# Editing a minibinder against Phi 11 orf33

The target is Phi 11 orf33, from Staphylococcus aureus.

Target sequence: MNKDQKDEYERKQLEKELEQLRSEKQLNEMRSEARKMLSEAEVDSSDEVVNLVVTDTAEQTKLNVEAFSNAVKKAVNEAVKVNARQSPLTGGDSFNHSTKNKPQNLAEIARQKRLLKINGGI

Starting binder sequence: SDPEELAEKLVEVRDLMVERGVSEVEAIEVLADMYGGMVQEVEGGMDEDEAREDLISDLEEMKEELEALA

Folding the sequences together gives this model.
Amino acid sequence: MNKDQKDEYERKQLEKELEQLRSEKQLNEMRSEARKMLSEAEVDSSDEVVNLVVTDTAEQTKLNVEAFSNAVKKAVNEAVKVNARQSPLTGGDSFNHSTKNKPQNLAEIARQKRLLKINGGI
Amino acid sequence: SDPEELAEKLVEVRDLMVERGVSEVEAIEVLADMYGGMVQEVEGGMDEDEAREDLISDLEEMKEELEALA
């Protein structure tokens, strides 16, 4: 490898490192914005949540934050209702409105599993 | 249990749900529901590390179910 090839290789490595630092800075700024929005919504703003909601765009990140905040508040409220009602073990499955083979069936299955875990913990 | 492991698993399952045609907003809603339940367990006296491990285990099961729907 001659001197010119070595110099170009080193320059390309520095340019890659600079691009990585720029990307990391942009990601951290988006994470900071997401954390601020989550805190303003008075929901958990831990790194787990921030990483879940952050995307490449501020618009989608805001939509994700709103979706997360609304869902968490709803889930906490439902957990409180289940515990307060102290529903019998005969649990009503009558509200299982199955939407055929939609992808949302996977989401509903996960939600039902989560609720069964709360109920089983009584 | 490791908070970073939970964060990685949450994103992994989110991405799998999106691959299966679930919108990103809907995936976030499901995962937020599961996360909110973990928060309630801890507020009810469950050990934080135990609750986090339980959520990770649930996410691994959900990942397997999503992979099986290929």

Every structure and binding outcome here comes from computational prediction, and none has been measured.

## 1. Ile28 to Leu, Glu29 to Met, Glu41 to Tyr

All three edits fall in the binder's second helix. Ile28 nestles among the target's Leu52, Asn64, Ala67 and Phe68, Glu29 rests on its Ala71, and Glu41 has no lasting contact.

The variant underperforms the starting design in silico and is not carried forward. It cannot be reliably placed on the target. Leucine branches farther from the backbone than isoleucine and may fit this site less well, though the other edits could contribute.

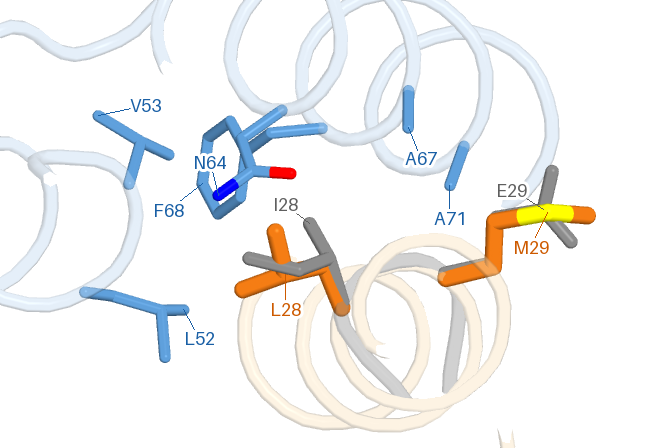
Ile28 to Leu and Glu29 to Met, overlaid on the earlier pose near target Leu52, Phe68 and Ala71, with old side chains gray, new ones orange and target residues blue. In every panel, a dashed line is a polar contact in that particular model; only those that persist from model to model count as bonds in the text.

## 2. Leu10 to Trp, Leu31 to Phe

Binder Leu10, in the first helix, grazes target Glu48 and Leu52. Leu31, in the second, sits against that same Leu52.

The result is a large predicted loss, so both leucines stay. No dependable binding arrangement emerges. Two bulky rings may crowd target Leu52 or disturb the packing between the binder's own helices.

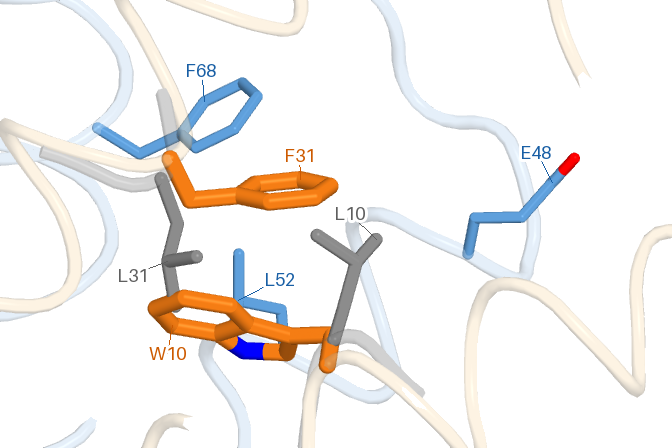
Leu10 to Trp and Leu31 to Phe, overlaid on the earlier pose beside target Glu48, Leu52 and Phe68.

## 3. Val11 to Ile, Asp54 to His, Glu61 to Ala

Val11, in the binder's first helix, leans on target Asn51. Asp54 and Glu61, in the third helix, have no regular partner on the target.

Predicted affinity is about the same, and the starting design remains the best design so far. Ile11 still meets Asn51, suggesting room for an extra carbon, while His54 and Ala61 stay uninvolved. The binder shifts, gaining a salt bridge from its Glu65 to target Arg111 but losing Leu66's contact with target Leu106.

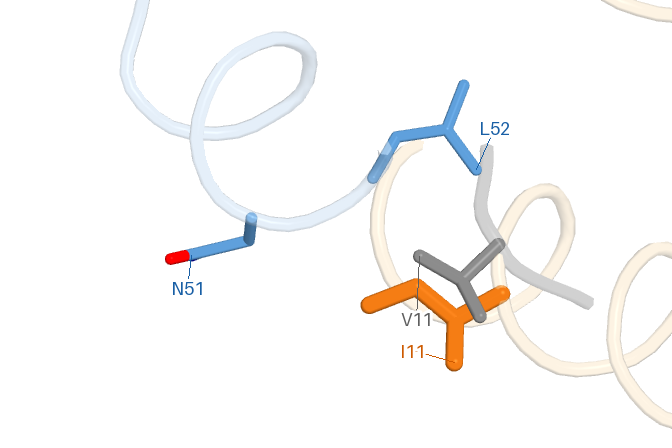
Val11 to Ile beside target Asn51 and Leu52.

## 4. Val22 to Glu, Glu24 to Met

Binder Val22 lies in the loop before the second helix, with no consistent target contact. Glu24, early in that helix, touches target Asn64 and hydrogen-bonds to it.

Predicted affinity increases, making this the best design so far. Met24 gives up the hydrogen bond but lies against both Gln60 and Asn64, while Glu22 only brushes target Gln104 and Leu106. Methionine's flexible, uncharged chain may cover this surface without the cost of stripping water from a carboxylate, although the two edits are not tested separately.

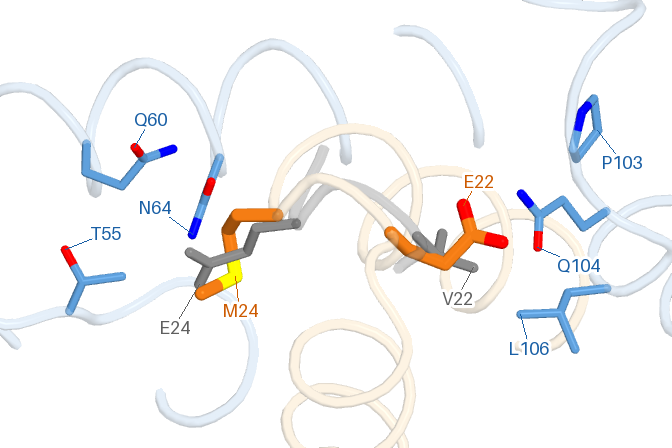
Glu24 to Met and Val22 to Glu, with target Gln60, Asn64, Gln104 and Leu106.

## 5. Gln40 to Phe, Glu65 to Asn

Gln40, late in the binder's second helix, contacts target Val76. Glu65, in the third, forms a salt bridge with target Lys113.

There is no clear predicted change, and neither edit is kept. Phe40 settles on target Ala79, and Asn65 skims Leu115. In the shifted complex, binder Leu10 gains contact with target Leu52, but the Val30–Ala107 contact, Tyr35–Ser46 hydrogen bond and Asp58–Lys117 salt bridge (binder residues first) disappear. Gains and losses may roughly cancel.

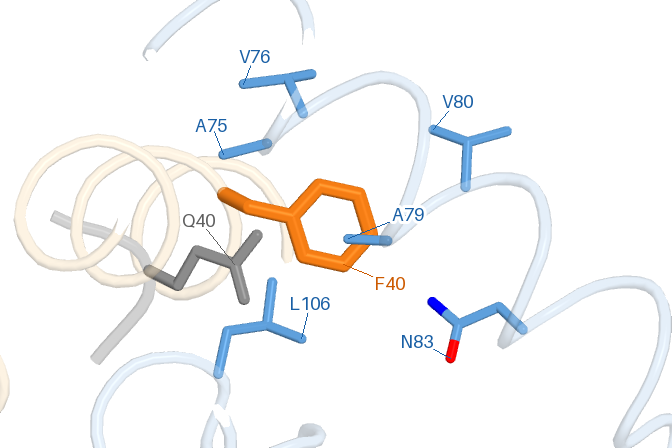
Gln40 to Phe near target Val76 and Ala79.

## 6. Glu22 to Val, Val39 to Glu

The first edit restores the binder's original loop residue, replacing a glutamate that lightly touches target Gln104 and Leu106. Val39, in the second helix, has no stable target contact.

This variant outperforms the best design so far in silico and takes its place. Val22 makes no lasting contact, and Glu39 lies against target Asp44, although like charges repel. The binder moves, and its Val30 and Asp58 lose target Ala107 and Lys117, respectively. These contacts do not explain the gain. Glutamate favors helices more than valine does, so the benefit could lie within the binder.

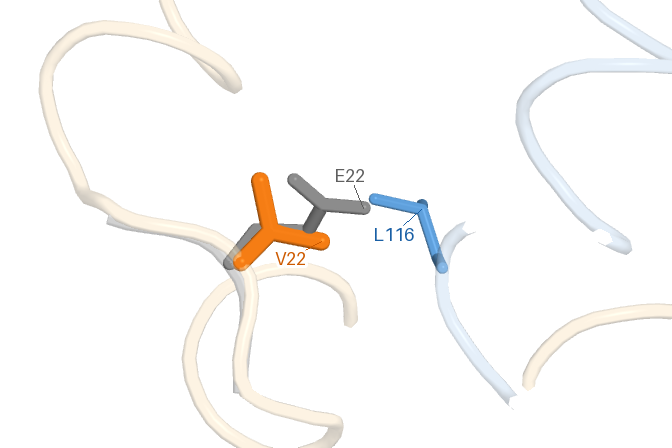
Glu22 to Val near target Leu116, with the old binder overlaid on the new pose.

## 7. Ala32 to Pro, Ala70 to Tyr

Ala32 sits midway along the binder's second helix, against target Phe68. Ala70 ends the chain and has no steady partner.

Predicted affinity decreases sharply, and the variant is dropped. Its position on the target becomes uncertain. Proline is the likelier cause: it cannot donate a backbone hydrogen bond and may kink the helix just where it meets Phe68.

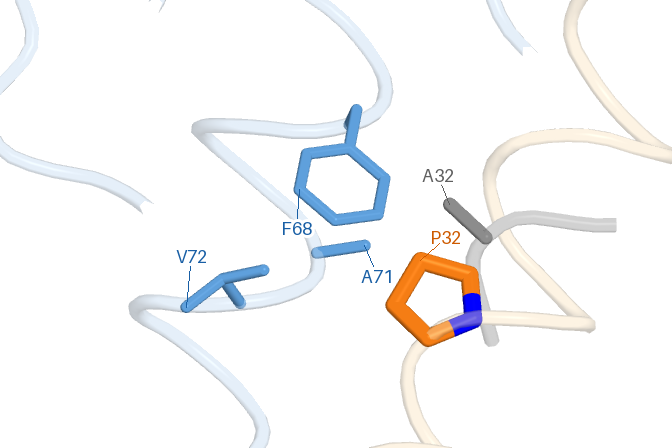
Ala32 to Pro with target Phe68, Ala71 and Val72.

## 8. Leu10 to His, Val25 to Ile, Gln40 to Tyr

Binder Leu10 lightly touches target Glu48 and Leu52. In the second helix, Val25 grazes target Gln60, Leu63 and Ala67, and Gln40 now rests on Ala79.

Together these edits are expected to reduce affinity greatly, and they are discarded. No trustworthy complex is modelled. Position 40 has already accepted a ring, which casts more suspicion on His10. Like tryptophan in variant 2, it may fit poorly where leucine sat, but neither edit is isolated.

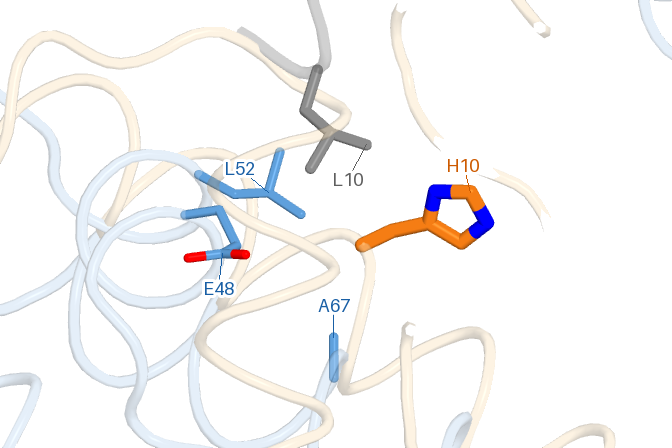
Leu10 to His, overlaid on the earlier pose near target Glu48 and Leu52.

## 9. Glu39 to Asp, Asp58 to Ile

Binder Glu39 lies against the similarly charged target Asp44. Asp58, in the third helix, currently has no persistent contact.

A large predicted loss follows, leaving variant 6 in place. With no reliable placement, contacts cannot explain it. Aspartate keeps the negative charge on a shorter chain that favors helices less, while Ile58 replaces a charge with a hydrophobic group. Either might unsettle the binder.

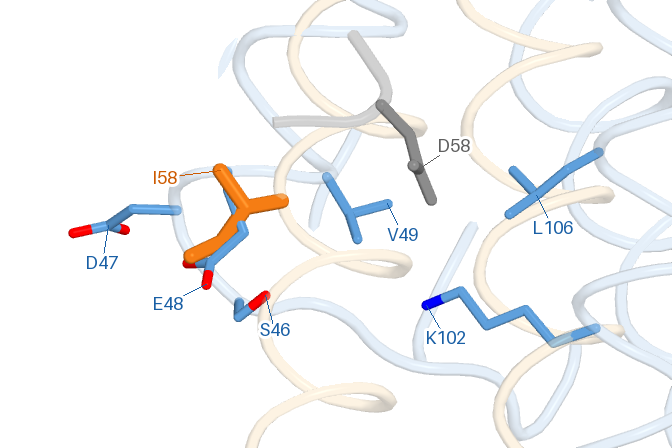
Asp58 to Ile, overlaid on the earlier pose with target Asp47, Glu48, Lys102 and Leu106.

## 10. Met38 to Tyr, Glu65 to Leu

Neither Met38, in the binder's second helix, nor Glu65, in its third, engages the target consistently at this stage.

The variant performs about equally in silico and is not adopted. Tyr38 finds no partner, Leu65 just reaches target Leu106, and a shift takes binder Gln40 off target Ala79. Added hydrophobic surface seems to offer little when it hardly meets the target.

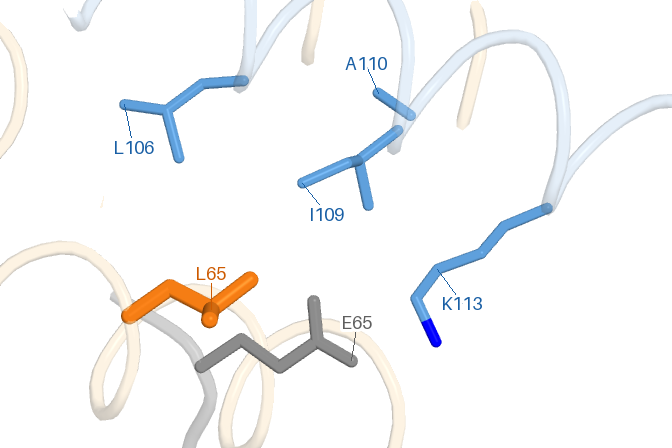
Glu65 to Leu near target Leu106, Ile109 and Lys113.

## 11. Glu26 to Asp, Ala70 to Ser

Glu26, in the binder's second helix, and the terminal Ala70 both lack regular target contacts.

Predicted affinity holds roughly level, so the edits are left behind. The binder repositions, and Asp26 lies against target Lys117 in a salt bridge, while Ser70 remains free. An exposed ion pair competes with water, which may explain why it adds so little.

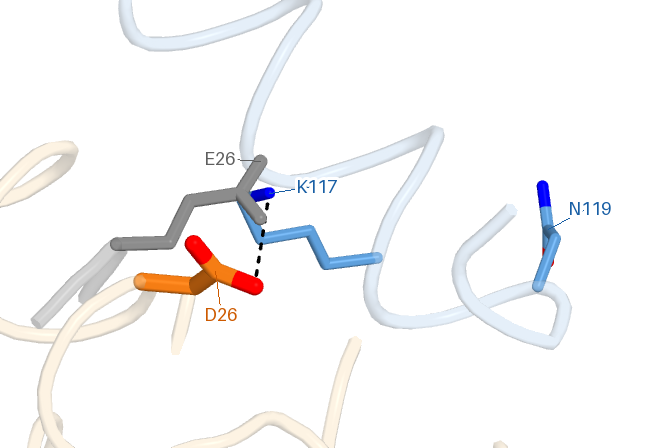
Glu26 to Asp beside target Lys117 and Asn119.

## 12. Ala7 to Ser, Asp33 to Glu, Gly36 to Ala

Ala7, in the binder's first helix, contacts target Glu48. In the second helix, Asp33 only grazes target Ala71 and Ala75, and Gly36 has no steady contact.

The combination gives a predicted gain and becomes the best design so far. Ser7 keeps the Glu48 contact and adds a hydrogen bond to target Asn51. The longer Glu33 rests on Ala75, Ala36 puts a methyl group against Val72, and binder Glu29 regains Ala71 as the complex adjusts. Alanine and glutamate also favor helices more than the residues they replace. A closer fit and a steadier helix probably both help, but no single edit can take the credit.

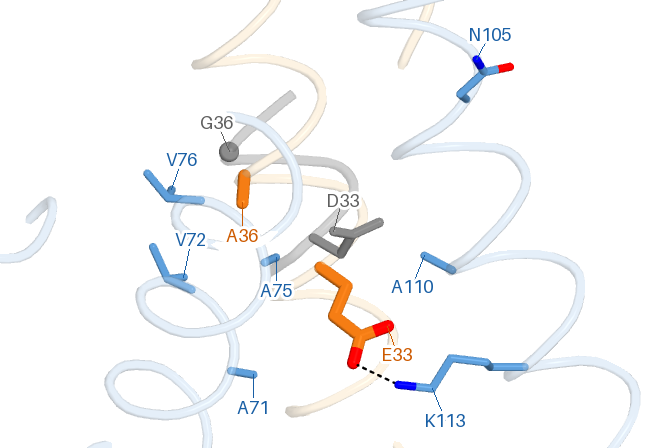
Asp33 to Glu and Gly36 to Ala, with target Ala71, Val72 and Ala75.

## 13. Glu39 to Ser, Glu41 to Met, Asp54 to Glu

Binder Glu39 remains close to target Asp44, Glu41 now touches target Pro103, and Asp54 has no lasting partner.

Predicted binding is essentially unchanged, and variant 12 stands. Ser39 makes no steady contact, while Met41 touches target Lys117 and Glu54 forms a salt bridge with it. The shifted binder also pairs Asp58 with Lys117, and sets Val30 on target Ala107 and Glu33 on target Arg111. These additions bring no evident benefit, and Glu39 appears replaceable in this combination.

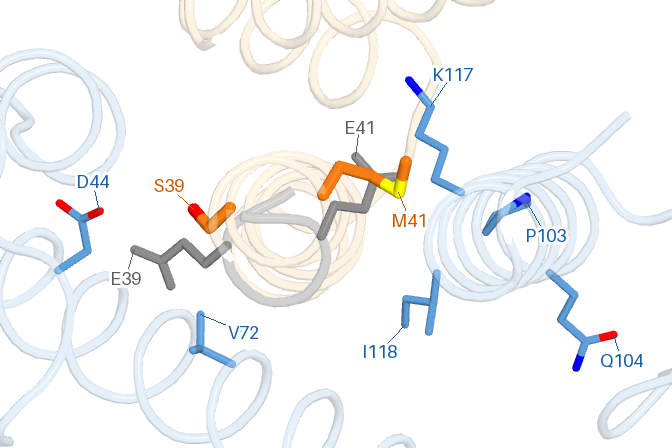
Glu41 to Met and Glu39 to Ser, with target Asp44, Pro103 and Lys117.

## 14. Glu29 to Val, Tyr35 to Val, Ala36 to Pro

Along the binder's second helix, Glu29 meets target Ala71 and Ala36 meets Val72. Tyr35 lies against target Asp44, Glu48 and Val49 and hydrogen-bonds to Asp44, Ser46 and Glu48.

The variant underperforms badly in silico and is set aside. Val29 and Pro36 keep their partners in a shifted complex, but Val35 scarcely reaches Asp44. Losing tyrosine's ring and hydroxyl probably costs both packing and hydrogen bonds, and proline may also distort the helix.

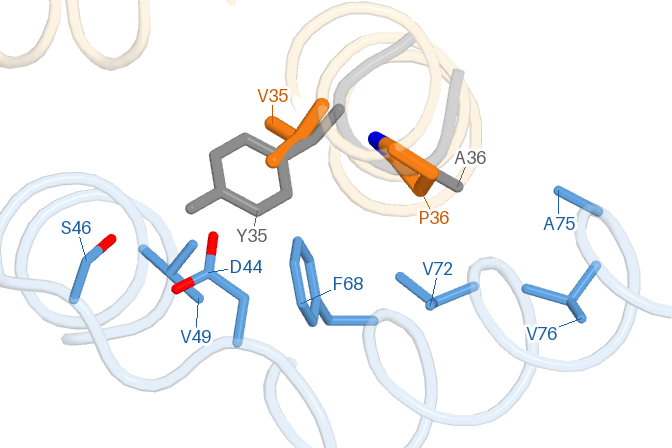
Tyr35 to Val and Ala36 to Pro, with target Asp44, Ser46, Val49 and Val72.

## 15. Leu31 to Pro, Gly37 to Ser, Asp54 to Phe

Binder Leu31 rests on target Leu52, nearby Gly37 brushes target Leu106, and Asp54 makes no regular contact.

Predicted affinity decreases, and none of the edits is retained. Pro31 still touches Leu52, Ser37 grazes target Ala75, and Phe54 finds no partner. The binder shifts, and although its Val30 gains target Ala110, Glu29 leaves Ala71 and Tyr35 loses its packing against Asp44 and its hydrogen bond to Glu48. This pattern suggests that proline pulls neighboring turns out of alignment.

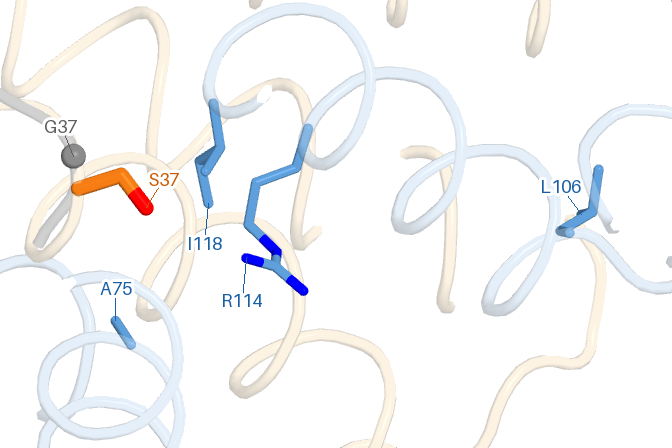
Gly37 to Ser with target Ala75 and Leu106.

## 16. Val25 to Leu, Glu41 to Phe

Near opposite ends of the binder's second helix, Val25 skims target Gln60, Leu63 and Ala67, and Glu41 contacts target Pro103.

Neither a predicted gain nor a loss is apparent, so the edits are not kept. Leu25 sits more fully on Leu63, while Phe41 only brushes target Gln104. Salt bridges appear from binder Glu26 to target Lys117 and from binder Glu61 to target Arg111. Better packing at one end may offset poorer packing at the other.

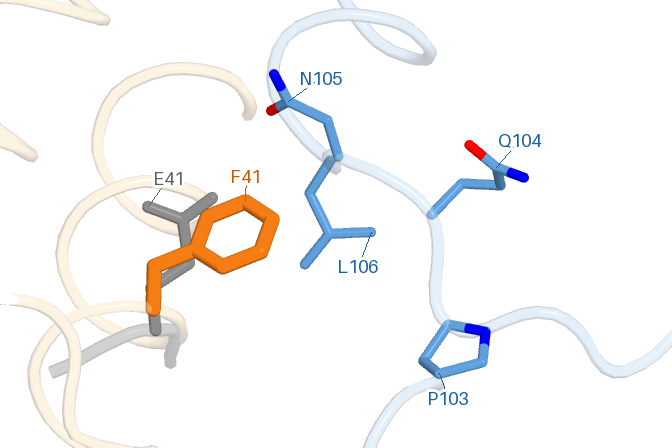
Glu41 to Phe near target Pro103 and Gln104.

## 17. Met24 to Arg, Glu33 to Ala

Binder Met24 covers target Gln60 and Asn64, and Glu33 lies on target Ala75.

These edits are expected to reduce affinity and are dropped. Arg24 retains only Gln60, and Ala33 hardly reaches Ala75. As the binder moves, its Arg14 loses a hydrogen bond to the backbone of target Val54. New contacts from binder Glu29 to target Ala67, and a salt bridge from binder Arg52 to target Glu48, evidently do not compensate. Thinner packing at both edited sites is a plausible cause.

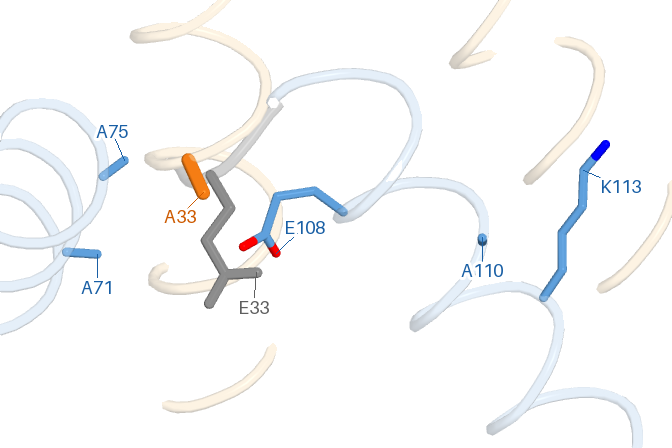
Glu33 to Ala near target Ala71 and Ala75.

## 18. Leu6 to Arg, Met62 to Asp

Leu6, in the binder's first helix, just touches target Glu48. Met62, in the third, has no consistent target contact.

The predicted loss is large, and the variant is not kept. No credible binding arrangement remains. Although arginine could in principle pair with Glu48, both edits replace hydrophobic side chains with charges, which may destabilize the binder's helical bundle.

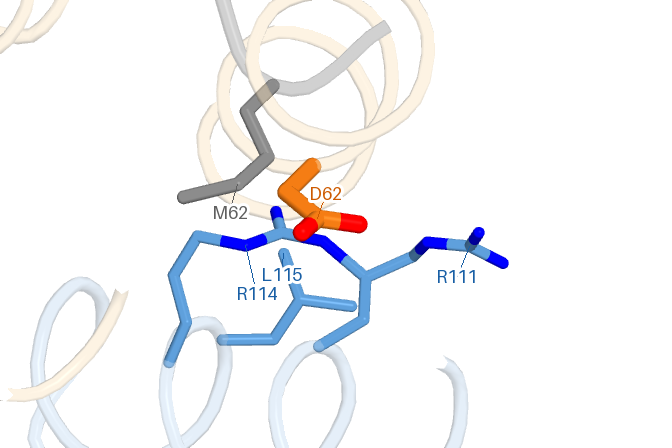
Met62 to Asp, overlaid on the earlier pose near target Arg111, Arg114 and Leu115.

## The best design and what the predictions favor

Variant 12 is the best overall, with a confidently modelled interface and a large predicted gain over the start. It carries Ala7 to Ser, Glu24 to Met, Asp33 to Glu, Gly36 to Ala and Val39 to Glu.

Final binder sequence: SDPEELSEKLVEVRDLMVERGVSMVEAIEVLAEMYAGMEQEVEGGMDEDEAREDLISDLEEMKEELEALA

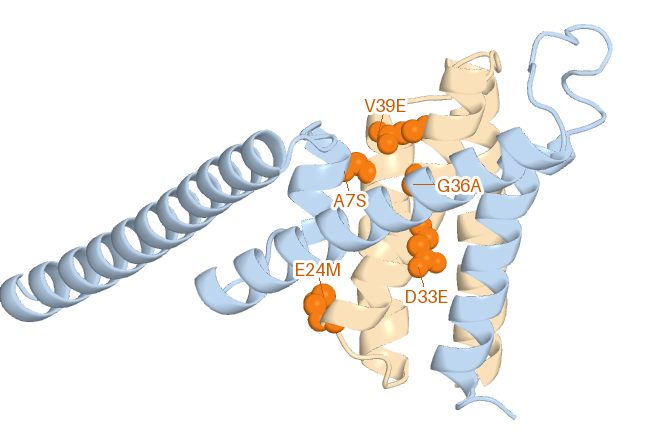
The final complex, with the target pale blue, the binder pale orange and side chains that differ from the start as orange spheres.

The predictions favor an unbroken second helix laid across the target's hydrophobic surface. Binder Ile28 and Leu31 supply aliphatic packing around target Leu52, and small alanines at 32 and 36 fit against Phe68 and Val72. Longer side chains suit the flanks, with Met24 on Gln60 and Asn64, and Glu33 on Ala75.

Polar contacts complete the site. Binder Tyr35 offers a ring and a hydroxyl to the target's Asp44 to Val49 stretch, Ser7 hydrogen-bonds to Asn51, and Arg14 reaches the backbone of Leu52 and Val54. Because edits always come in groups, these individual roles are inferences.

Extra salt bridges to target Arg111 and Lys117 come and go without a clear predicted benefit. The predictions argue against proline within the second helix, rings replacing Leu10 or Leu31, shortening Tyr35, and charges in place of hydrophobic residues that may hold the binder together.